# A nanobody against a Dyella four-helix bundle

The binder covered a largely helical surface of the PA2169 family four-helix-bundle protein from Dyella, a strip of nonpolar side chains mixed with polar and charged ones.

Target sequence: MNTDYDVNILSGLIGATMDSARHYRKVADNIGNPRIRALFEHLSIQRKLIALELQEQRTAICGNPQSEGILTIHPLRLFGNLRHAMDYGYCALIDEVERCEERIKAKYEHALTDGRLSAPSRTVVQNAYASVQEGCADMHALKRYPHAEQVHGELLEQR

Starting nanobody: QVQLQESGGGLVQPGGSLRLSCAASGSSFRYDDMGWYRQPPGKQREWVATISNRGSTLYADSVKGRFAISRDNAKNTVYLQMNDLKPEDTAVYYCNALGPRHFSWGQGTQVTVSS

A model of the two together, with the target as the first chain:
Amino acid sequence: MNTDYDVNILSGLIGATMDSARHYRKVADNIGNPRIRALFEHLSIQRKLIALELQEQRTAICGNPQSEGILTIHPLRLFGNLRHAMDYGYCALIDEVERCEERIKAKYEHALTDGRLSAPSRTVVQNAYASVQEGCADMHALKRYPHAEQVHGELLEQR
Amino acid sequence: QVQLQESGGGLVQPGGSLRLSCAASGSSFRYDDMGWYRQPPGKQREWVATISNRGSTLYADSVKGRFAISRDNAKNTVYLQMNDLKPEDTAVYYCNALGPRHFSWGQGTQVTVSS
């Protein structure tokens, strides 16, 4: 009973989280500033790690014999505008990233307010949610200081 | 302020092994994701491997099965075990720490794989 529900919720979160990872990789590949590029590279990798942890929980529930790679990805347009926003400059890009992060955060919040997640699945989703919240905070900080060196880069430490 | 110091690089023949270490000081190491990057001669820095604060690992395709990242939170150290080294693994290897409000690189350690 919880098995089918948990698998459906985890699959949706995996899909959204992997979509963010792919788009952050694309952003990083097109950023010339090395500090900002590294931040987006980190975000992409973080989202892959989160998705992996969610996938491990889904596999533990399913016993891993069937098609676990079937991400029935409904058309995820959460990050579809990132390439376009890059054409309008750094501030527009950061605004769009922030908007996409809030959408992902909301998906996690909805999953956690549902009382039907099993305890093991809830724990994994809560851990992933905490990481998503940190990413949102990083984007808010970049919005106040559009040059990473003022907030996350050279002030923290490169010499 | 996080300071990172890489060590363990050197000259090695193809097929050989090296273990890189990165010691961190002055931070909440156990809460940071830790990573290794490398910069081959004349090329951009590229990602190699990452280990999350919970111990989950990811690897670049070019090093999967040959490299292993690990961490020792008691020693504030991250490691990169590199096996079956190839000439294309020649690079300066950098350790990286990224937490919610900080982003740090080490100074790098040279790895040279040559006959």
């Amino acid at each position: 009973m919880n098995t089918d529900y948990d698998v459906n919720i985890l699959s949706g979160l995996i899909g959204a989280t992997m979509d963010s990872a792919r788009h952050y990789r694309k952003v990083a590949d097109n950023i010339g500033n090395p500090r900002i590029r590294a931040l987006f590279e980190h975000l992409s990798i973080q989202r892959k790690l989160i998705a992996l942890e969610l996938q491990e929980q889904r596999t533990a529930i399913c016993g891993n014999p069937q098609s676990e790679g079937i991400l029935t990805i409904h058309p995820l347009r959460l990050f579809g505008n990132l390439r376009h926003a890059m054409d309008y400059g750094y501030c527009a890009l950061i605004d769009e990233v922030e908007r996409c992060e809030e959408r992902i955060k909301a998906k996690y919040e909805h999953a956690l307010t549902d009382g039907r997640l099993s305890a093991p699945s809830r724990t994994v989703v809560q851990n992933a949610y905490a990481s998503v919240q940190e990413g949102c905070a990083d984007m808010h900080a970049l919005k106040r200081y559009p040059h990473a060196e003022q907030v996350h880069g050279e002030l923290l430490e490169q010499r | 302020q996080v300071q990172l110091q890489e060590s363990g690089g050197g000259l090695v023949q193809p097929g050989g092994s090296l273990r890189l270490s990165c010691a961190a000081s002055g931070s909440s190491f156990r809460y940071d994701d830790m990573g290794w990057y490398r910069q081959p001669p004349g090329k951009q820095r590229e990602w190699v491997a990452t280990i999350s604060n919970r111990g989950s690992t990811l690897y670049a395709d070019s090093v999967k099965g040959r490299f292993a990242i690990s961490r020792d939170n008691a020693k504030n150290t991250v490691y990169l075990q590199m096996n079956d080294l190839k000439p294309e693994d020649t690079a300066v290897y950098y350790c990286n720490a990224l937490g919610p409000r900080h982003f740090s690189w080490g100074q790098g350690t040279q790895v040279t794989v040559s006959s």

Numbering runs sequentially along each chain, without an antibody scheme. Initially, CDR2 met target Lys48, Leu49 and Glu53, while CDR3 met Ala38, His42 and Glu134. Each candidate carried binder substitutions on the parent, the best design so far. All structures and outcomes were computed, and none was confirmed by experiment.

## CDR2 and CDR3 contacts

The candidate with Ser56 to Asn and Phe103 to Gly was predicted to bind less avidly than the parent. Asn56 lay against target Leu52, giving up serine's hydrogen bond to Glu53, and Gly103 lost phenylalanine's contact with Ala38. The pose shifted, and either loss could have mattered.

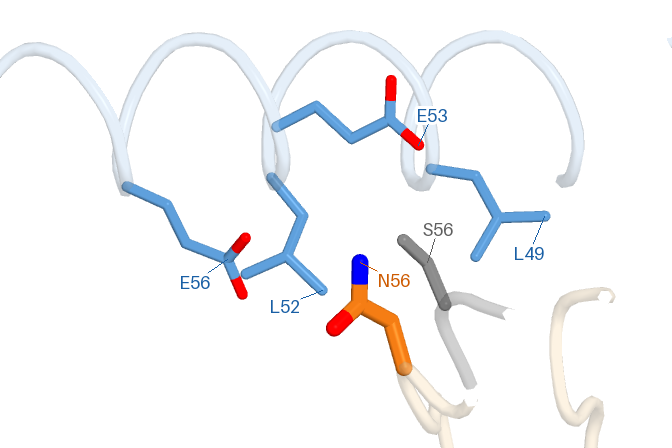
Ser56 to Asn near target Leu49, Leu52 and Glu53, with the old side chain gray, the new one orange and target residues blue. In every panel, a dashed line is a polar contact in that particular model; only those that persist from model to model count as bonds in the text.

For Arg54 to Leu, Pro100 to Arg and Phe103 to Leu, predicted affinity fell sharply. The original residues had formed a salt bridge with target Glu53 and rested on Glu134 and Ala38, respectively. The candidate could not be placed reliably, leaving the cause unresolved.

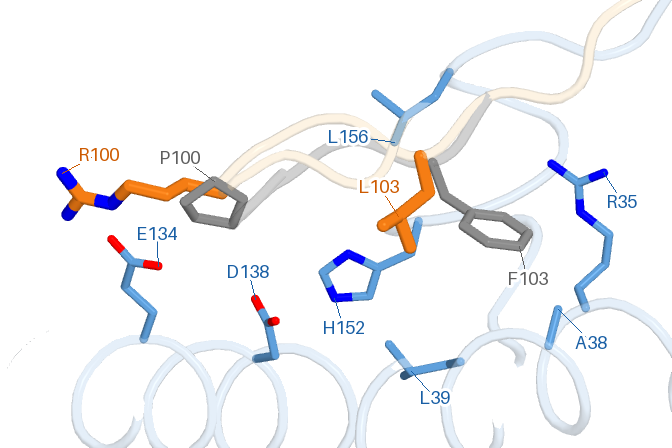
Phe103 to Leu and Pro100 to Arg, overlaid on the parent's pose near target Ala38, Leu39 and Glu134.

Leu58 to Phe with Leu98 to Tyr greatly lowered modelled binding. The leucines had touched target Lys48 and Leu49, and His42, respectively. Either larger ring might have crowded the interface, but no dependable pose emerged to show it.

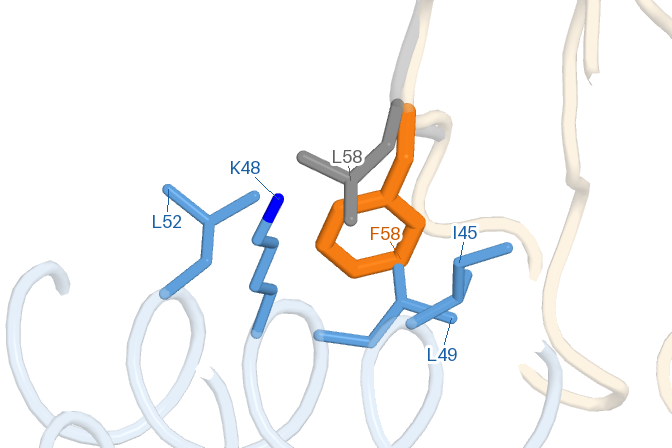
Leu58 to Phe, overlaid on the parent's pose near target Ile45, Lys48 and Leu49.

## CDR1 and the loops beside it

Asp33 to Tyr probably made a better binder, by prediction, and became the parent. Aspartate had only grazed target Gln46, whereas tyrosine packed against Gln46 and Leu49 and hydrogen-bonded to Ser131. Its long ring apparently filled space that aspartate could not. The pose shifted, adding a hydrogen bond from binder Asn96 to His42 and bringing binder Phe103 against Leu39 and His42.

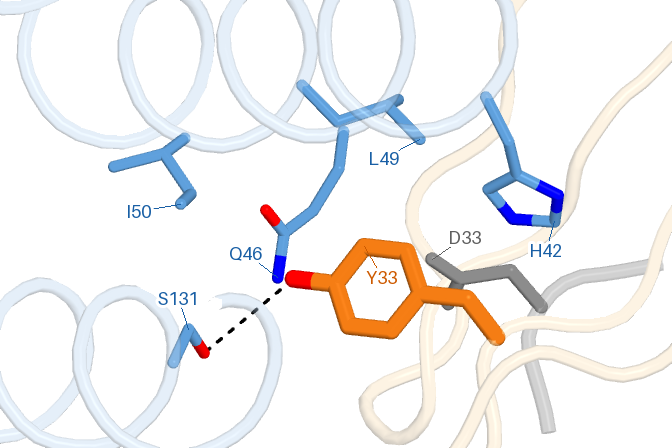
Asp33 to Tyr among target Gln46, Leu49 and Ser131.

Modelled on the target, the candidate with Arg54 to Pro, Ser56 to Thr and Leu98 to Phe seemed a stronger binder and was carried forward. Proline surrendered arginine's salt bridge to target Glu53 and hydrogen bonds to Asn127 and Ser131. Thr56 kept the Glu53 hydrogen bond while adding Leu49 and Leu52, and Phe98 reached His152 as well as His42. In the shifted pose, the extra packing may have outweighed the polar losses.

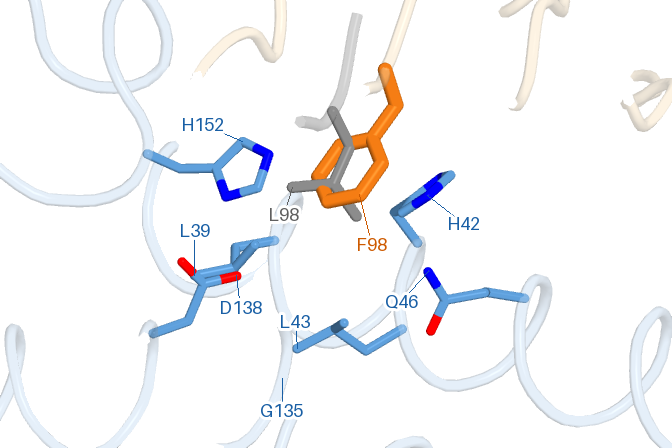
Leu98 to Phe near target His42, Asp138 and His152.

## The flanks around target His42 and Glu53

With Phe103 to Val, the binder was expected to bind far less avidly. Phenylalanine had covered target Ala38, Leu39 and His42, but valine reached only His42, and the pose moved. A small nonpolar side chain seemed unable to span this patch.

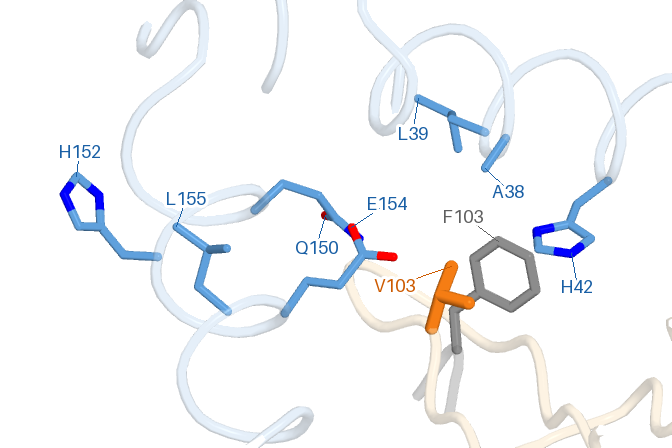
Phe103 to Val beside target Ala38, Leu39 and His42.

The candidate with Ser52 to Arg, Phe98 to Leu and Ser104 to Met was predicted to bind more weakly than the parent. Arg52 replaced serine's hydrogen bond to target Glu53 with a salt bridge and also reached Ile50, Asn127 and Ser131. However, Leu98 lost His152, binder Thr56 lost Leu52, and position 104 still had no lasting contact. The new polar bonds apparently did not compensate.

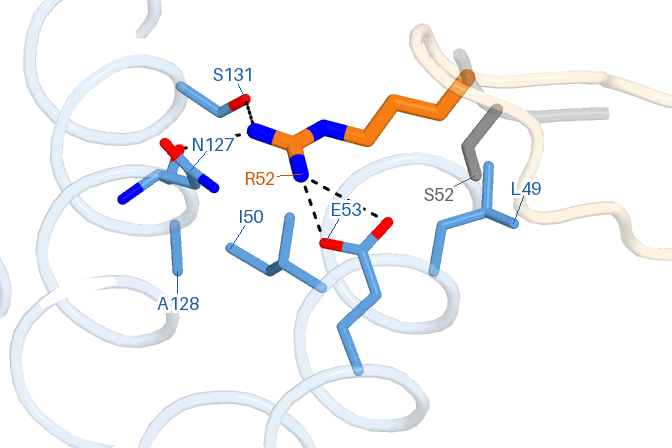
Ser52 to Arg near target Ile50, Glu53, Asn127 and Ser131.

For Ser52 to Gly with Leu58 to Tyr, computed affinity was greatly diminished. Ser52 had hydrogen-bonded to target Glu53, and Leu58 had lain against Ile45, Lys48 and Leu49. The candidate's placement was uncertain, though this second failure involving a ring at 58 suggested limited room there.

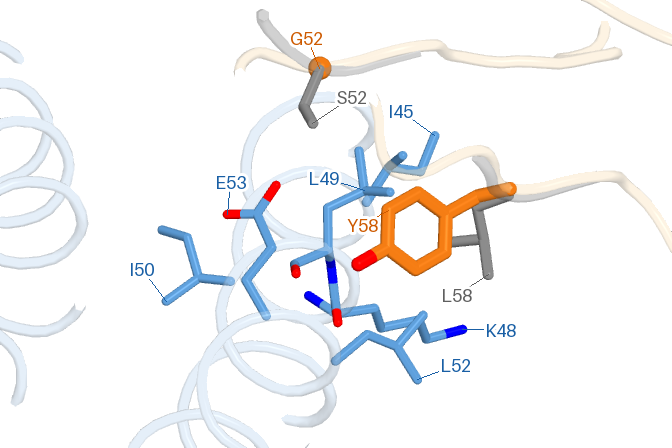
Leu58 to Tyr and Ser52 to Gly, overlaid on the parent's pose near target Lys48, Leu49 and Glu53.

Pro54 to Arg with Phe98 to His raised predicted binding, giving a new parent. The restored arginine packed against target Glu53 and Asn127, where proline had scarcely touched Glu53. His98 gave up His152 but stayed on His42 and hydrogen-bonded to His42 and Asp138. A polar ring plausibly suited those neighbors, though neither substitution was tested alone.

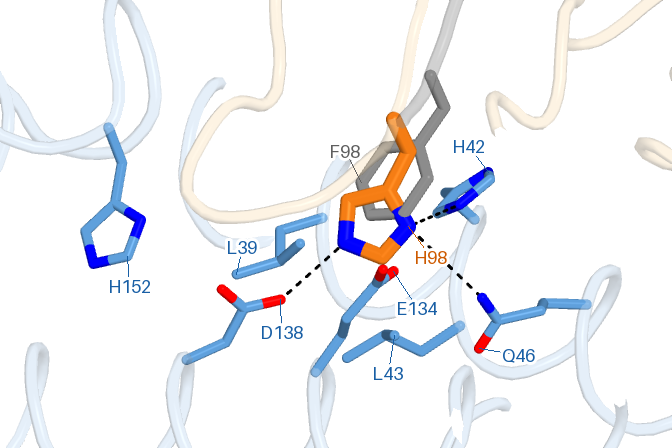
Phe98 to His near target His42, Asp138 and His152.

Phe103 to Gln probably made a worse binder, according to the prediction. The ring had rested on target Ala38, Leu39, His42 and Leu155, whereas glutamine only brushed Ala38 and Leu39. As the pose shifted, binder His98 lost its bond to Asp138, although Arg54 gained a salt bridge with Glu53. Again the patch seemed to need a broad nonpolar face.

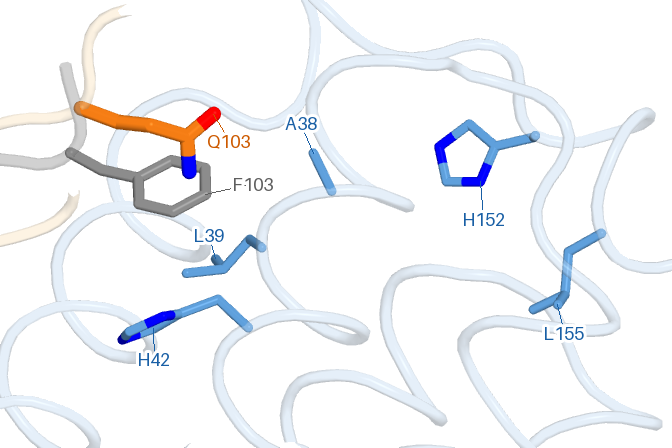
Phe103 to Gln beside target Ala38, Leu39, His42 and Leu155.

The modelled Leu58 to Ser candidate seemed about equal as a binder, so the parent stayed. Serine kept target Leu49 but lost Lys48, and binder Tyr33 lost its hydrogen bond to Ser131. Neither lost contact appeared essential.

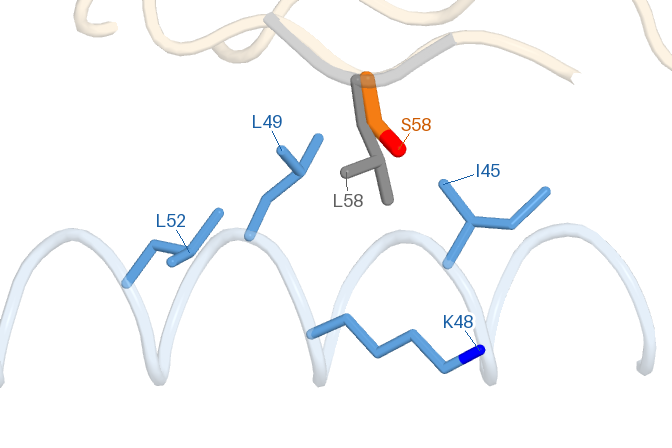
Leu58 to Ser near target Lys48 and Leu49.

## The central face and the CDR3 tip

With Tyr33 to Phe, Thr50 to Ser and Gly99 to Asp, the binder was expected to hold the target less avidly. Phe33 kept the packing but could not hydrogen-bond to target Ser131. Ser50 loosened threonine's contact with Ile45 and Leu49, and Asp99 grazed His42 instead of Glu134. In the shifted pose, binder Arg54 traded packing on Glu53 for a salt bridge, and Pro100 met Asp138. Thinner central packing may have contributed.

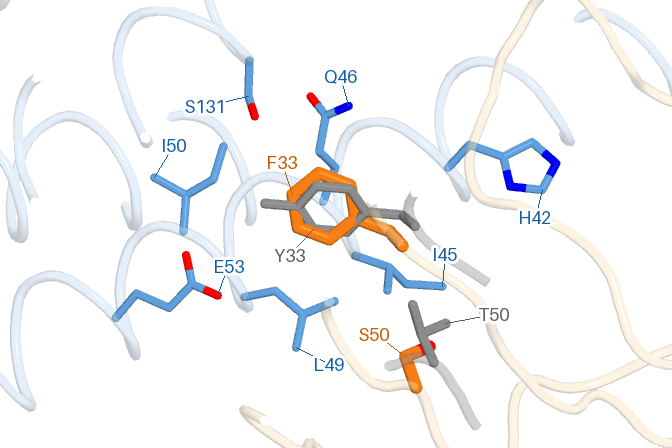
Tyr33 to Phe and Thr50 to Ser near target Ile45, Gln46, Leu49 and Ser131.

The candidate with Tyr33 to Met, Ser52 to Asn and Arg54 to Tyr was predicted to bind far more weakly. Met33 kept target Gln46 and Leu49 and added His42, but lost the Ser131 bond. Asn52 still hydrogen-bonded to Glu53, Tyr54 left Glu53 and bonded to Asn127, and binder Thr56 lost Leu52. These modest changes did not explain so large a drop.

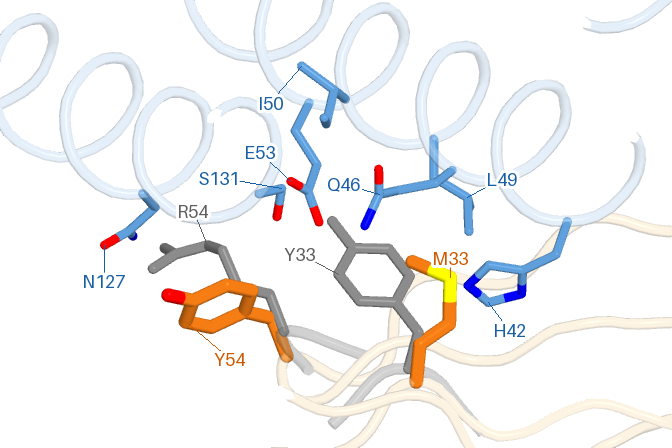
Tyr33 to Met and Arg54 to Tyr near target Gln46, Glu53, Asn127 and Ser131.

For Thr50 to His with Arg101 to Tyr, predicted affinity declined. His50 kept target Ile45 and hydrogen-bonded to His42 but left Leu49. Tyr101 met Ala137, where arginine had skimmed His152. As with serine at 50, reduced cover of Leu49 may have cost binding.

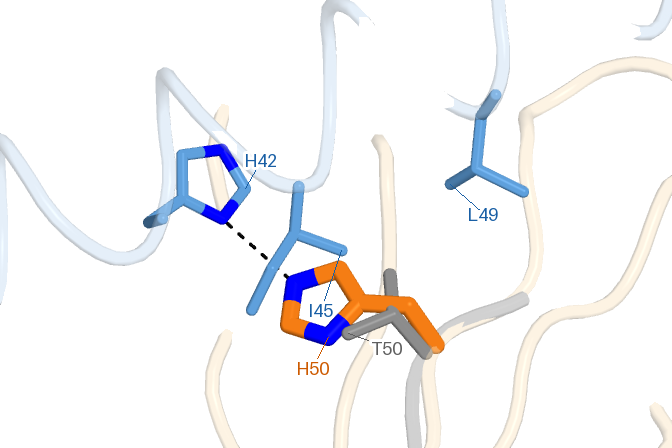
Thr50 to His near target His42, Ile45 and Leu49.

His98 to Phe, Pro100 to Arg and Arg101 to Gly together lowered modelled binding. Phe98 stayed against target His42 but could not make histidine's hydrogen bonds to His42 and Asp138, a plausible cost. Arg100 loosened proline's contact with Glu134, and Gly101 grazed Asp138 instead of His152.

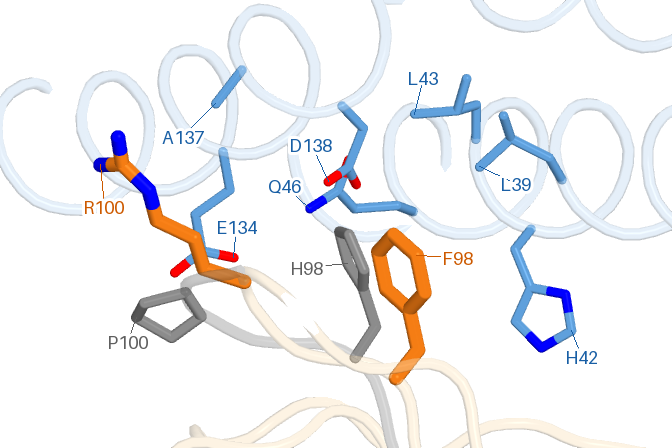
His98 to Phe and Pro100 to Arg near target His42, Glu134 and Asp138.

## The assembled interface

The best design carried Asp33 to Tyr, Ser56 to Thr and Leu98 to His. It had a confidently modelled interface and was predicted to bind far better than the start.

Final nanobody: QVQLQESGGGLVQPGGSLRLSCAASGSSFRYDYMGWYRQPPGKQREWVATISNRGTTLYADSVKGRFAISRDNAKNTVYLQMNDLKPEDTAVYYCNAHGPRHFSWGQGTQVTVSS

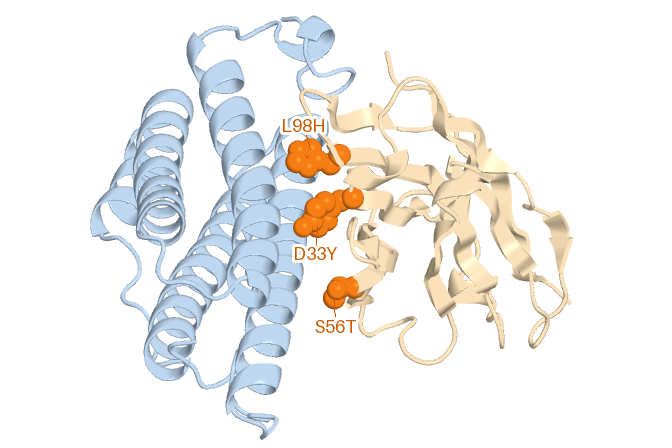
The final complex, with the target pale blue, the binder pale orange and side chains differing from the start as orange spheres.

The predictions most clearly favored two binder aromatics: Tyr33 against target Gln46 and Leu49, and Phe103 across Ala38, Leu39, His42 and Leu155. On evidence from combined substitutions, they also favored a hydrogen-bonding ring at 98 facing His42 and Asp138, threonines at 50 and 56 covering Leu49, and Ser52 and Arg54 beside Glu53. Position 58 tolerated serine.

They argued against smaller or polar residues at 103 and, less certainly, against rings at 58, arginine at 100 and replacing Tyr33. An added salt bridge to target Glu53 never rescued a candidate that lost packing elsewhere.